# Editing a minibinder against a Nostocales tetratricopeptide repeat protein

The target was a tetratricopeptide repeat protein from Nostocales, possibly a single domain of it.

Target sequence: HRSKVSFHMHLDVNILHHPILYCTQAGTAIVAHELQEFEEARRYYQEALAIYIECGDRDEQAITYYNLGMVAQELQEFEESRRNYQQALAIYIECGDRDEQAITYQALGMLAEVEENYAEARVYLQTALEIYVENKDEYREAIARKVLERLPE

Starting binder: MRKKRINSSDYMRLRALILAFIEAVKNGDDDEAEELAEELKAAVREISRLLKEQNTDEWYDEDLDDDD

Structure prediction before any mutation:
């Protein structure tokens, strides 16, 4: 069976190692993202995501959701961007990844600010700030404090 | 303010990894394909991390106090 896999026809994990195939799709999405071809980037990220979900690879799901959030943001599709960032956040919370949680809260705060939802922006940024302080991330702590001070209300 | 990007070297390496991986799979070189997949996965993760940092740093970096 493996000798037949060596001929390129097997769609099973053995020849492509599912995560490997998804990395080619994610890699192509990053290239499209850099070329500012955001609709193509979204398509490739969505293809990679579907396979990461099927394989149960939560780390790659979170990364891909975050990237989809950025692409939707560039396309000015803010509701879609929020949903994708929230999906990444949920996984980072499940995994206990506090650094990634803070960065994702910051992105959500940015979206809320763009939508002039300043109360929501403050909550997200405050949450990010608390984690930055906890982790002694002084650089991002300073940024978060400045943005919070600038918000209306 | 300058947007941080995948430079041409990063882009060329990523494309080369994808093409080399596809070739290894077509040749049935499972050991090479697996090794290239790990390199490709690592490259995707690293570049995604850079994009994420650029996204948050660029947005809020404009608000840092430049007065001195």
């Amino acid at each position: 069976h493996r000798s037949k896999v060596s001929f390129h026809m097997h769609l099973d994990v053995n020849i492509l190692h599912h995560p490997i195939l998804y990395c080619t799709q994610a890699g192509t999405a990053i290239v499209a993202h850099e070329l500012q071809e955001f609709e193509e980037a979204r398509r490739y990220y969505q293809e990679a995501l579907a396979i990461y979900i099927e394989c149960g690879d939560r780390d790659e799901q979170a990364i891909t959701y975050y990237n989809l959030g950025m692409v939707a943001q560039e396309l000015q599709e803010f509701e879609e961007s929020r949903r994708n960032y929230q999906q990444a956040l949920a996984i980072y919370i499940e995994c206990g990844d506090r650094d990634e949680q803070a960065i994702t809260y910051q992105a959500l705060g940015m979206l809320a600010e763009v939508e002039e939802n300043y109360a929501e922006a403050r909550v997200y940024l405050q949450t990010a700030l608390e984690i930055y302080v906890e982790n002694k991330d002084e650089y991002r702590e300073a940024i978060a404090r400045k943005v919070l001070e600038r918000l209306p209300e | 303010m300058r947007k941080k990007r995948i430079n041409s070297s990063d882009y060329m390496r990523l494309r080369a990894l994808i093409l080399a991986f596809i070739e290894a799979v077509k040749n049935g070189d499972d050991d090479e394909a697996e090794e290239l997949a790990e390199e490709l996965k690592a490259a995707v993760r690293e570049i995604s991390r850079l994009l994420k940092e650029q996204n948050t740093d660029e947005w809020y970096d404009e608000d840092l106090d430049d007065d001195d």

All structures and binding outcomes here were predicted by computer rather than measured.

## Round 1: Val44Asn and Trp59Phe

Val44, on the binder's second helix, rested against target Ala26 and Ile30, while Trp59, in the tail loop, touched target Met110. With both edits, predicted affinity rose, and this design became the reference for further edits.

Asn44 kept valine's contacts and hydrogen-bonded to the target backbone at Cys23. Phe59 settled against target Tyr139, Ala142, Ile143 and Lys146. The bond, the relocated ring or both may have helped.

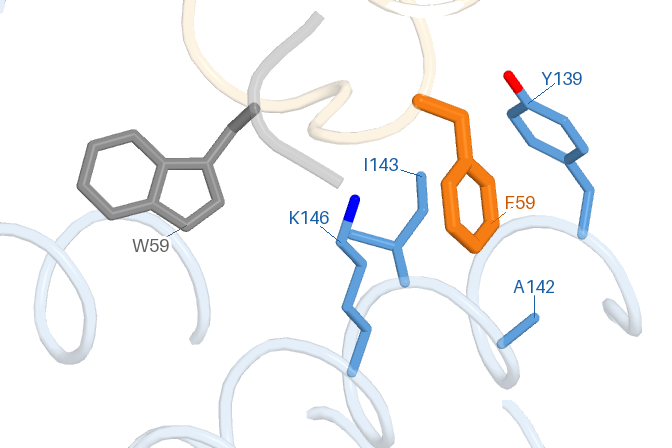
Trp59Phe near target Tyr139, Ala142, Ile143 and Lys146 (blue), with the old side chain (gray) overlaid on the pose of the new one (orange). Only one of the repeated predictions is pictured each time, with dashes for its possible hydrogen bonds; only those that persist from model to model count as bonds in the text.

## Round 2: Gln54Arg

Gln54, late in the binder's second helix, had no lasting target partner. For the arginine variant, modelled binding improved, making it the reference.

Arg54 formed a salt bridge with target Glu34. Its length and positive charge probably let it use an acidic group that glutamine had left unengaged.

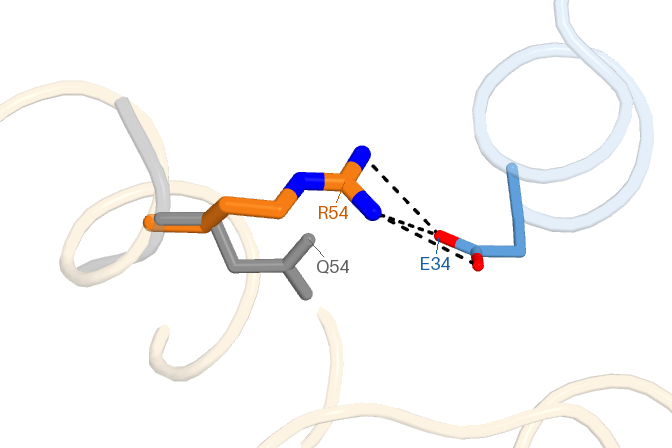
Gln54Arg beside target Glu34.

## Round 3: Tyr11Ile and Thr56Ile

Tyr11, on the binder's first helix, lay against target Glu34 and Leu35. Thr56, ending the second, touched target Gln106 and made a backbone hydrogen bond to it. With both isoleucines, the binder was expected to bind more tightly and became the reference.

Ile11 met target Val31 and Glu34. Ile56 kept threonine's interactions and added target Ile103 and Ala107. Both sites plausibly suited a branched nonpolar side chain, though their contributions were not separated.

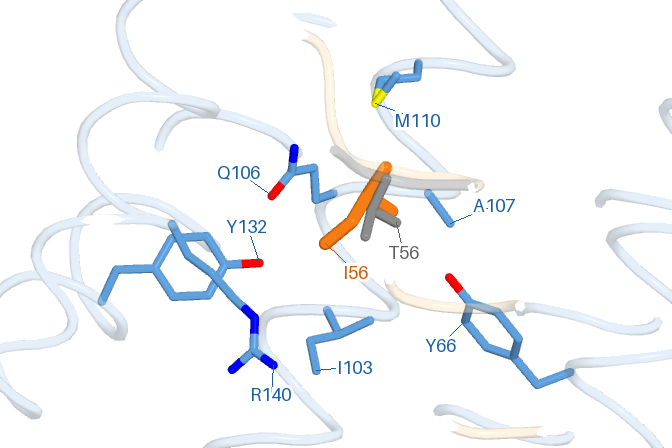
Thr56Ile among target residues including Ile103, Gln106 and Ala107.

## Round 4: Glu58Tyr

The binder's tail residue Glu58 touched target Met110, Ile143, Lys146 and Val147 and formed a salt bridge with Arg150. With tyrosine there, predicted affinity held about steady, and the reference stayed.

Tyr58 leaned on target Val147 and Arg150, while binder Phe59 lost some packing. The salt bridge seemed dispensable, or the ring compensated for it.

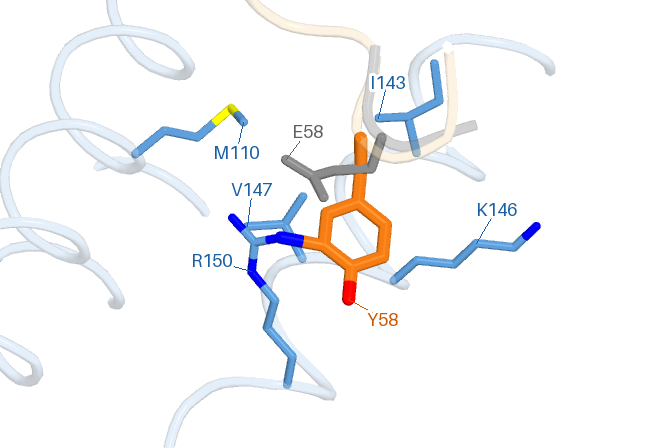
Glu58Tyr with target Met110, Ile143, Lys146, Val147 and Arg150.

## Round 5: Ile18Pro and Leu51Val

Ile18, on the binder's first helix, covered target Gly27, and Leu51, on the second, touched target His33. For this variant, computed binding deteriorated sharply, and both edits were dropped.

Pro18 met target Thr24, Val51 met target Met70, and binder Leu14 left target Gly27. Proline is the likelier culprit because it interrupts a helix's backbone hydrogen bonds, but it was not tested alone.

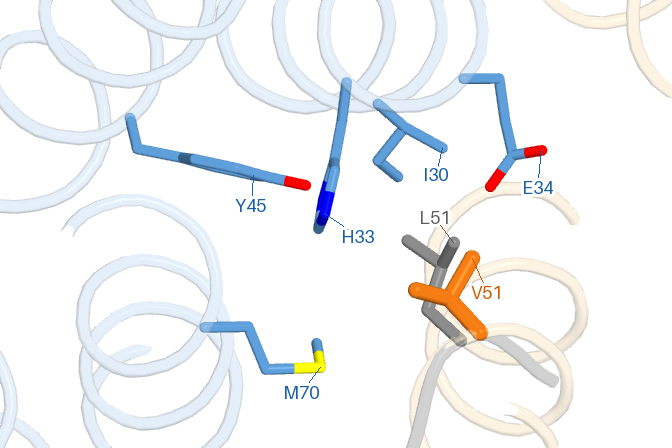
Leu51Val with target Ile30, His33, Glu34, Tyr45 and Met70.

## Round 6: Ile11Tyr and Phe59Leu

Binder Ile11 touched target Val31 and Glu34, while Phe59 sat against target Tyr139, Ala142, Ile143 and Lys146. With these edits, the binder was expected to bind less tightly, so the reference stood.

Tyr11 returned to target Glu34 and Leu35, and Leu59 reached only target Lys146. Poorer nonpolar packing at either site could explain the decline.

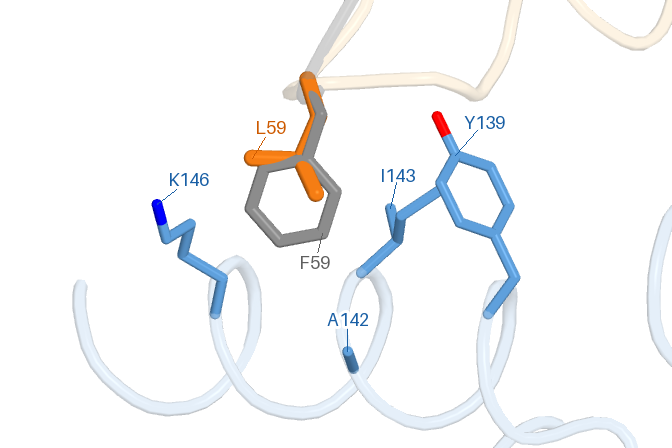
Phe59Leu with target Tyr139, Ala142, Ile143 and Lys146.

## Round 7: Glu34Gln

The binder's own Glu34, on its second helix, made no consistent target contact. With glutamine there, predicted affinity stayed level, and the edit was not kept.

Gln34 found no partner either, suggesting that this charge mattered little.

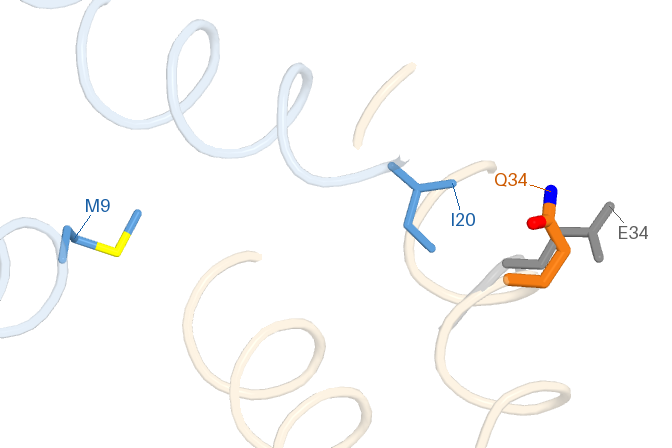
Binder Glu34Gln with target Met9 and Ile20.

## Round 8: Arg15Ile and Leu51Ile

Arg15, on the binder's first helix, rested on target Val31, and Leu51 on target His33. For this variant, modelled binding was essentially unchanged, and the reference remained.

The binder's new Ile15 still touched target Val31, while Ile51 switched to target Met70. One hydrocarbon contact apparently stood in for another. This tolerance of a valine-like residue at position 51 also strengthened the case against proline in round 5.

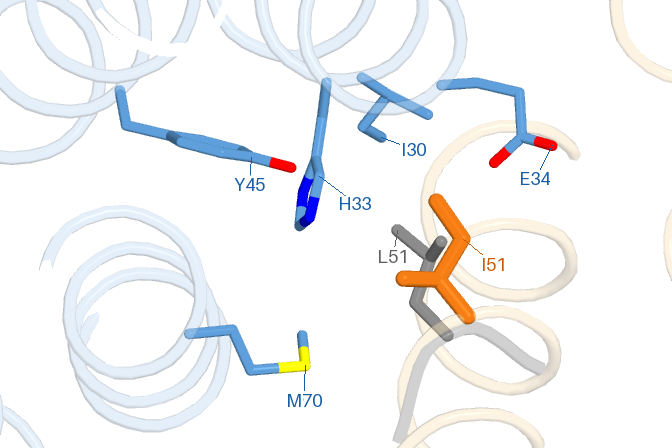
Leu51Ile with target Ile30, His33, Glu34, Tyr45 and Met70.

## Round 9: Glu34Arg

Binder Glu34 still lacked a regular partner. With its charge reversed, the binder was expected to bind about as tightly, and the edit was set aside.

Arg34 only grazed target Ile20. Negative, neutral and positive residues had now fared alike, as might be expected at an interface's edge.

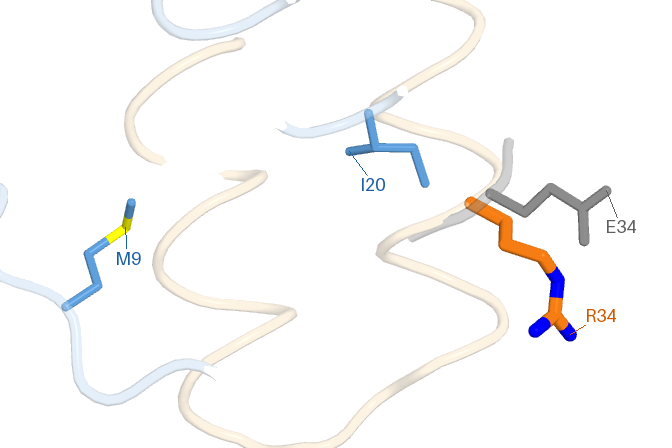
Binder Glu34Arg with target Met9 and Ile20.

## Round 10: Leu14Met and Ala37Val

Leu14, on the binder's first helix, covered target Gly27, Ile30 and Val31, and Ala37, on the second, touched target Ile20. With both edits, predicted affinity hardly moved, and neither was adopted.

Met14 lost target Gly27, while Val37 added target Cys23. These modest nonpolar swaps may have been individually neutral or cancelled out.

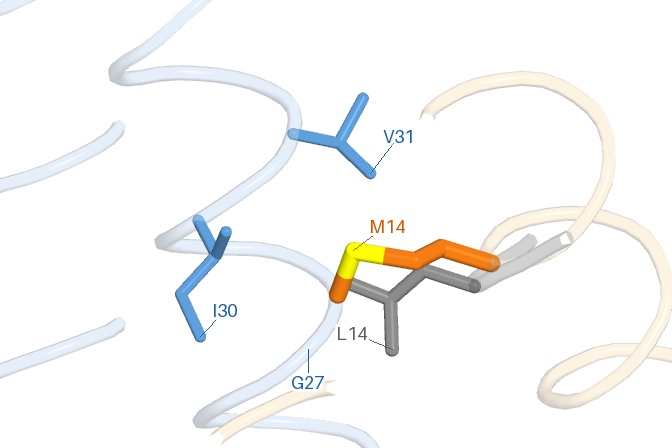
Leu14Met with target Gly27, Ile30 and Val31.

## Round 11: Lys52Glu

Lys52, on the binder's second helix, touched target Tyr66 and Ile103, hydrogen-bonded to Tyr92 and formed a salt bridge with Glu100. For the glutamate variant, computed binding remained much the same, leaving the reference in place.

Glu52 kept only the packing against target Tyr66 and put a negative charge near target Glu100. The contacts do not explain why this went unpenalized.

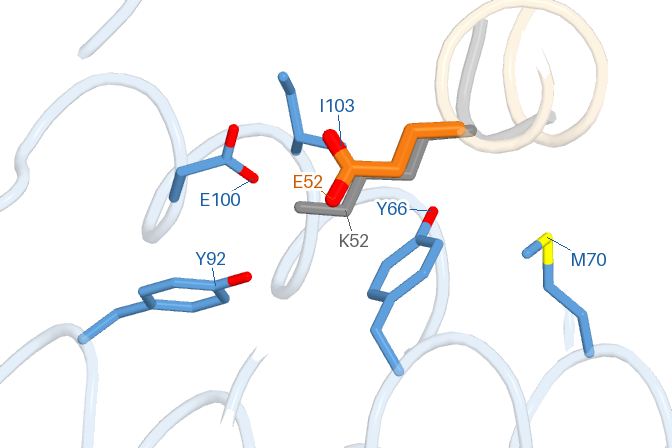
Lys52Glu with target Tyr66, Met70, Tyr92, Glu100 and Ile103.

## Round 12: Ala33Ser and Asp57Ala

Ala33, on the binder's second helix, had no stable target contact. In the tail, Asp57 lay against target Tyr139 and Ile143, hydrogen-bonding to the tyrosine. The edited binder was expected to bind about as tightly and was not carried forward.

Ser33 stayed unengaged, and Ala57 merely brushed aspartate's partners. New packing by binder Phe59 and Tyr60 may have offset the lost bond.

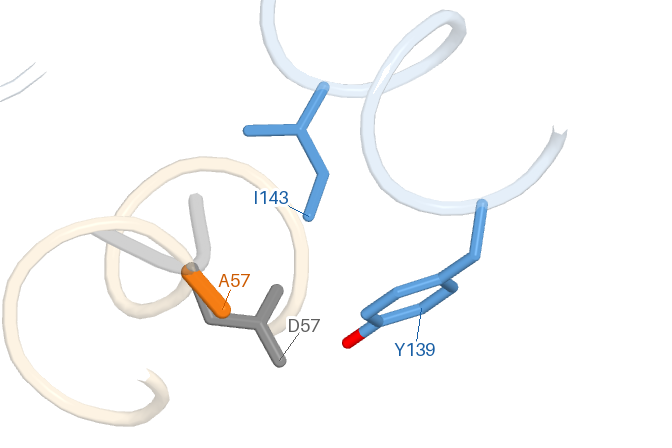
Binder Asp57Ala with target Tyr139 and Ile143.

## Round 13: Ile56Phe and Asp57Asn

Binder Ile56 nestled among target Ile103, Gln106 and Ala107, while its neighbor Asp57 bonded to target Tyr139. With both edits, predicted affinity fell, and the reference was retained.

The binder shifted, Phe56 met target Gln106, Arg140 and Ile143, and Asn57 scarcely reached target Tyr139. Since round 12 had tolerated losing the aspartate, an oversized ring at position 56 is the more plausible cause.

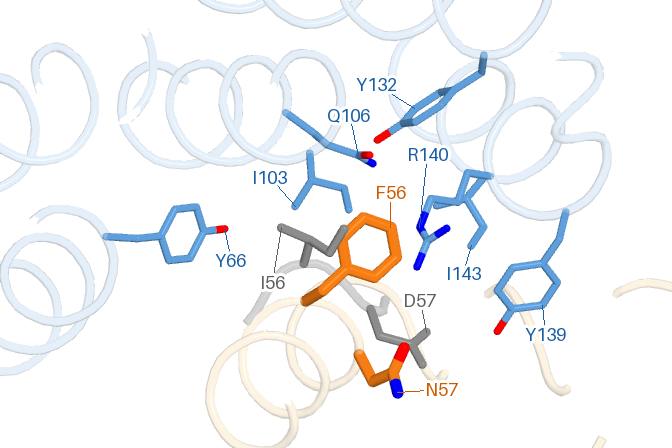
Ile56Phe and Asp57Asn among target residues including Ile103, Gln106, Tyr139, Arg140 and Ile143.

## Round 14: Lys26Glu and Lys41Arg

Lys26, on the binder's first helix, had no persistent partner, while Lys41, on the second, hydrogen-bonded to target Tyr22. For this variant, modelled binding stayed roughly unchanged, and neither edit was kept.

Glu26 remained unengaged. Arg41 touched target Cys23 and formed a salt bridge with target Glu60, perhaps an even trade for the lost hydrogen bond.

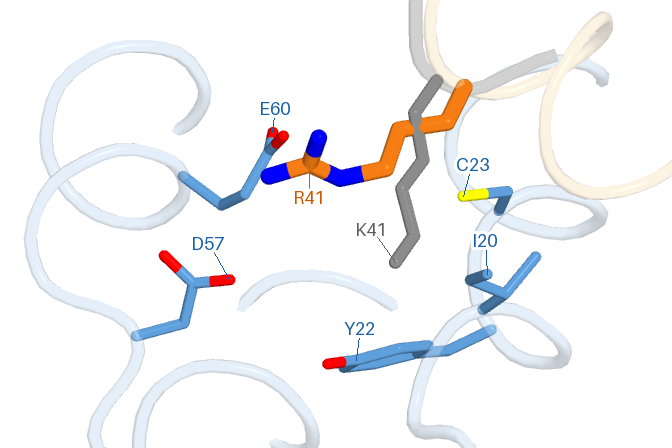
Lys41Arg with target Ile20, Tyr22, Cys23, Asp57 and Glu60.

## Round 15: Leu40Phe and Asp57Lys

Leu40, on the binder's second helix, sat against target Cys23 and Thr24, and binder Asp57 against target Tyr139 and Ile143. With these edits, the binder was expected to bind far less tightly, and both were discarded.

Phe40 met target Tyr22, Cys23, Ala26 and Gly27, while Lys57 retained a hydrogen bond to target Tyr139. The binder moved, and its Leu14, Phe21 and Ala37 lost contacts. The bulky ring may have pried the helices out of place, although the charge reversal could have contributed.

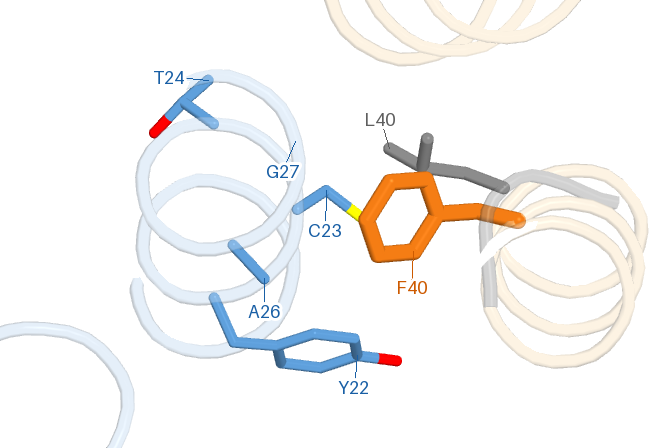
Leu40Phe with target Tyr22, Cys23, Thr24, Ala26 and Gly27.

## Round 16: Glu62Lys

Glu62, in the binder's tail, formed a salt bridge with target Lys146. With lysine there, predicted affinity held roughly steady, and the reference stayed.

Lys62 had no lasting target contact. A salt bridge from a presumably flexible, water-exposed tail may have been worth little.

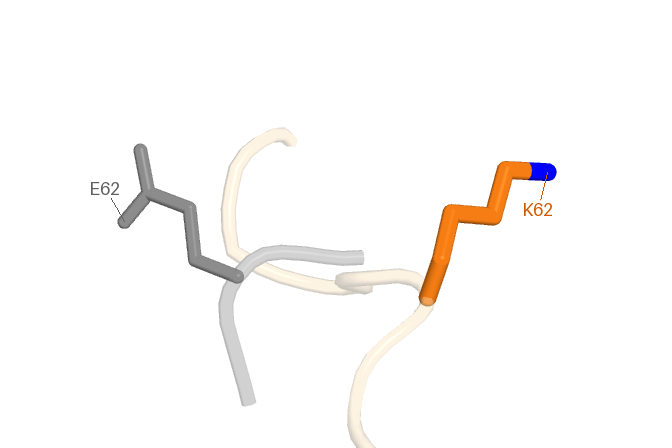
Glu62Lys, with the old binder overlaid on the new pose and no target residue near enough to draw.

## Round 17: Phe21Val and Asp63Glu

Phe21, on the binder's first helix, touched target Ile20 and Thr24, while Asp63, in the tail, skimmed target Tyr139. For this variant, computed binding improved, and it became the reference.

Val21 kept only target Thr24, and Glu63 had no regular partner. Binder Val25, Glu34 and Lys41 gained contacts with target Leu21, Ile20 and Cys23, respectively, though some packing was lost elsewhere. The smaller valine may have let its neighbors settle closer, but its effect was not isolated.

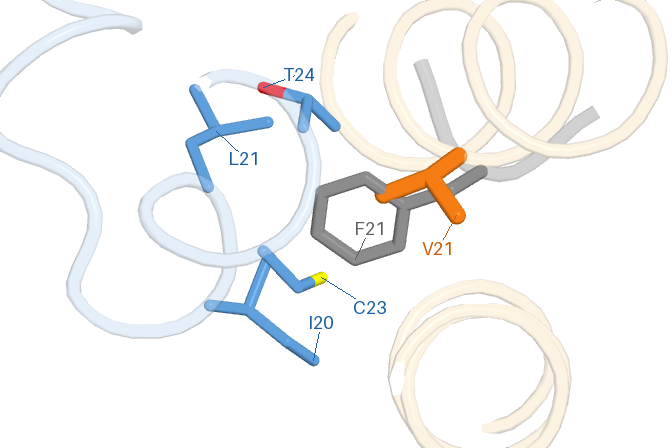
Phe21Val with target Ile20, Leu21, Cys23 and Thr24.

## The final design

The best design came from round 17 and carried Tyr11Ile, Phe21Val, Val44Asn, Gln54Arg, Thr56Ile, Trp59Phe and Asp63Glu. Its predicted binding was far better than the starting binder's, and its interface was modelled with confidence.

Final binder: MRKKRINSSDIMRLRALILAVIEAVKNGDDDEAEELAEELKAANREISRLLKERNIDEFYDEELDDDD

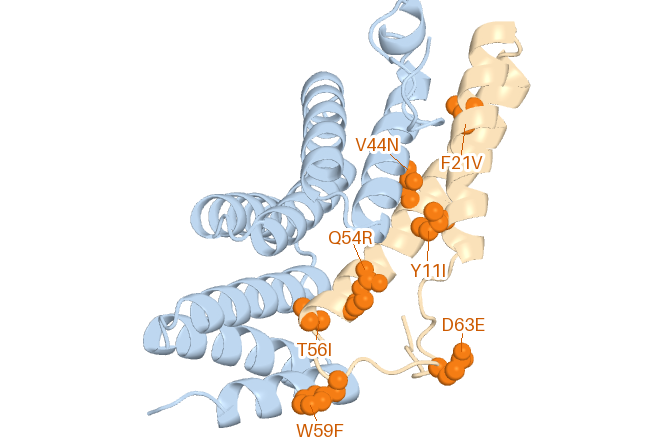
The final complex, with the target pale blue, the binder pale orange and the side chains that differ from the start as orange spheres.

## What this target wants from a binder

The predictions favored medium-sized nonpolar side chains along the target helix from Cys23 to Val31, supplied by binder Ile11, Leu14, Ile18, Val21, Leu40 and Ile47. They also favored isoleucine at binder position 56, against target Ile103 and Gln106, and phenylalanine at 59, near target Lys146. These preferences rest on paired edits and modelled contacts.

Among polar residues, the clearest gain was a long, positive side chain at binder position 54, facing target Glu34. Binder Asn44, bonded to the target backbone, also belonged to a favored pair of edits. Charge at binder positions 34, 52, 58 and 62 mattered little.

The predictions argued against proline within the first helix and bulky rings at binder positions 40 and 56, although each was tried only alongside another edit.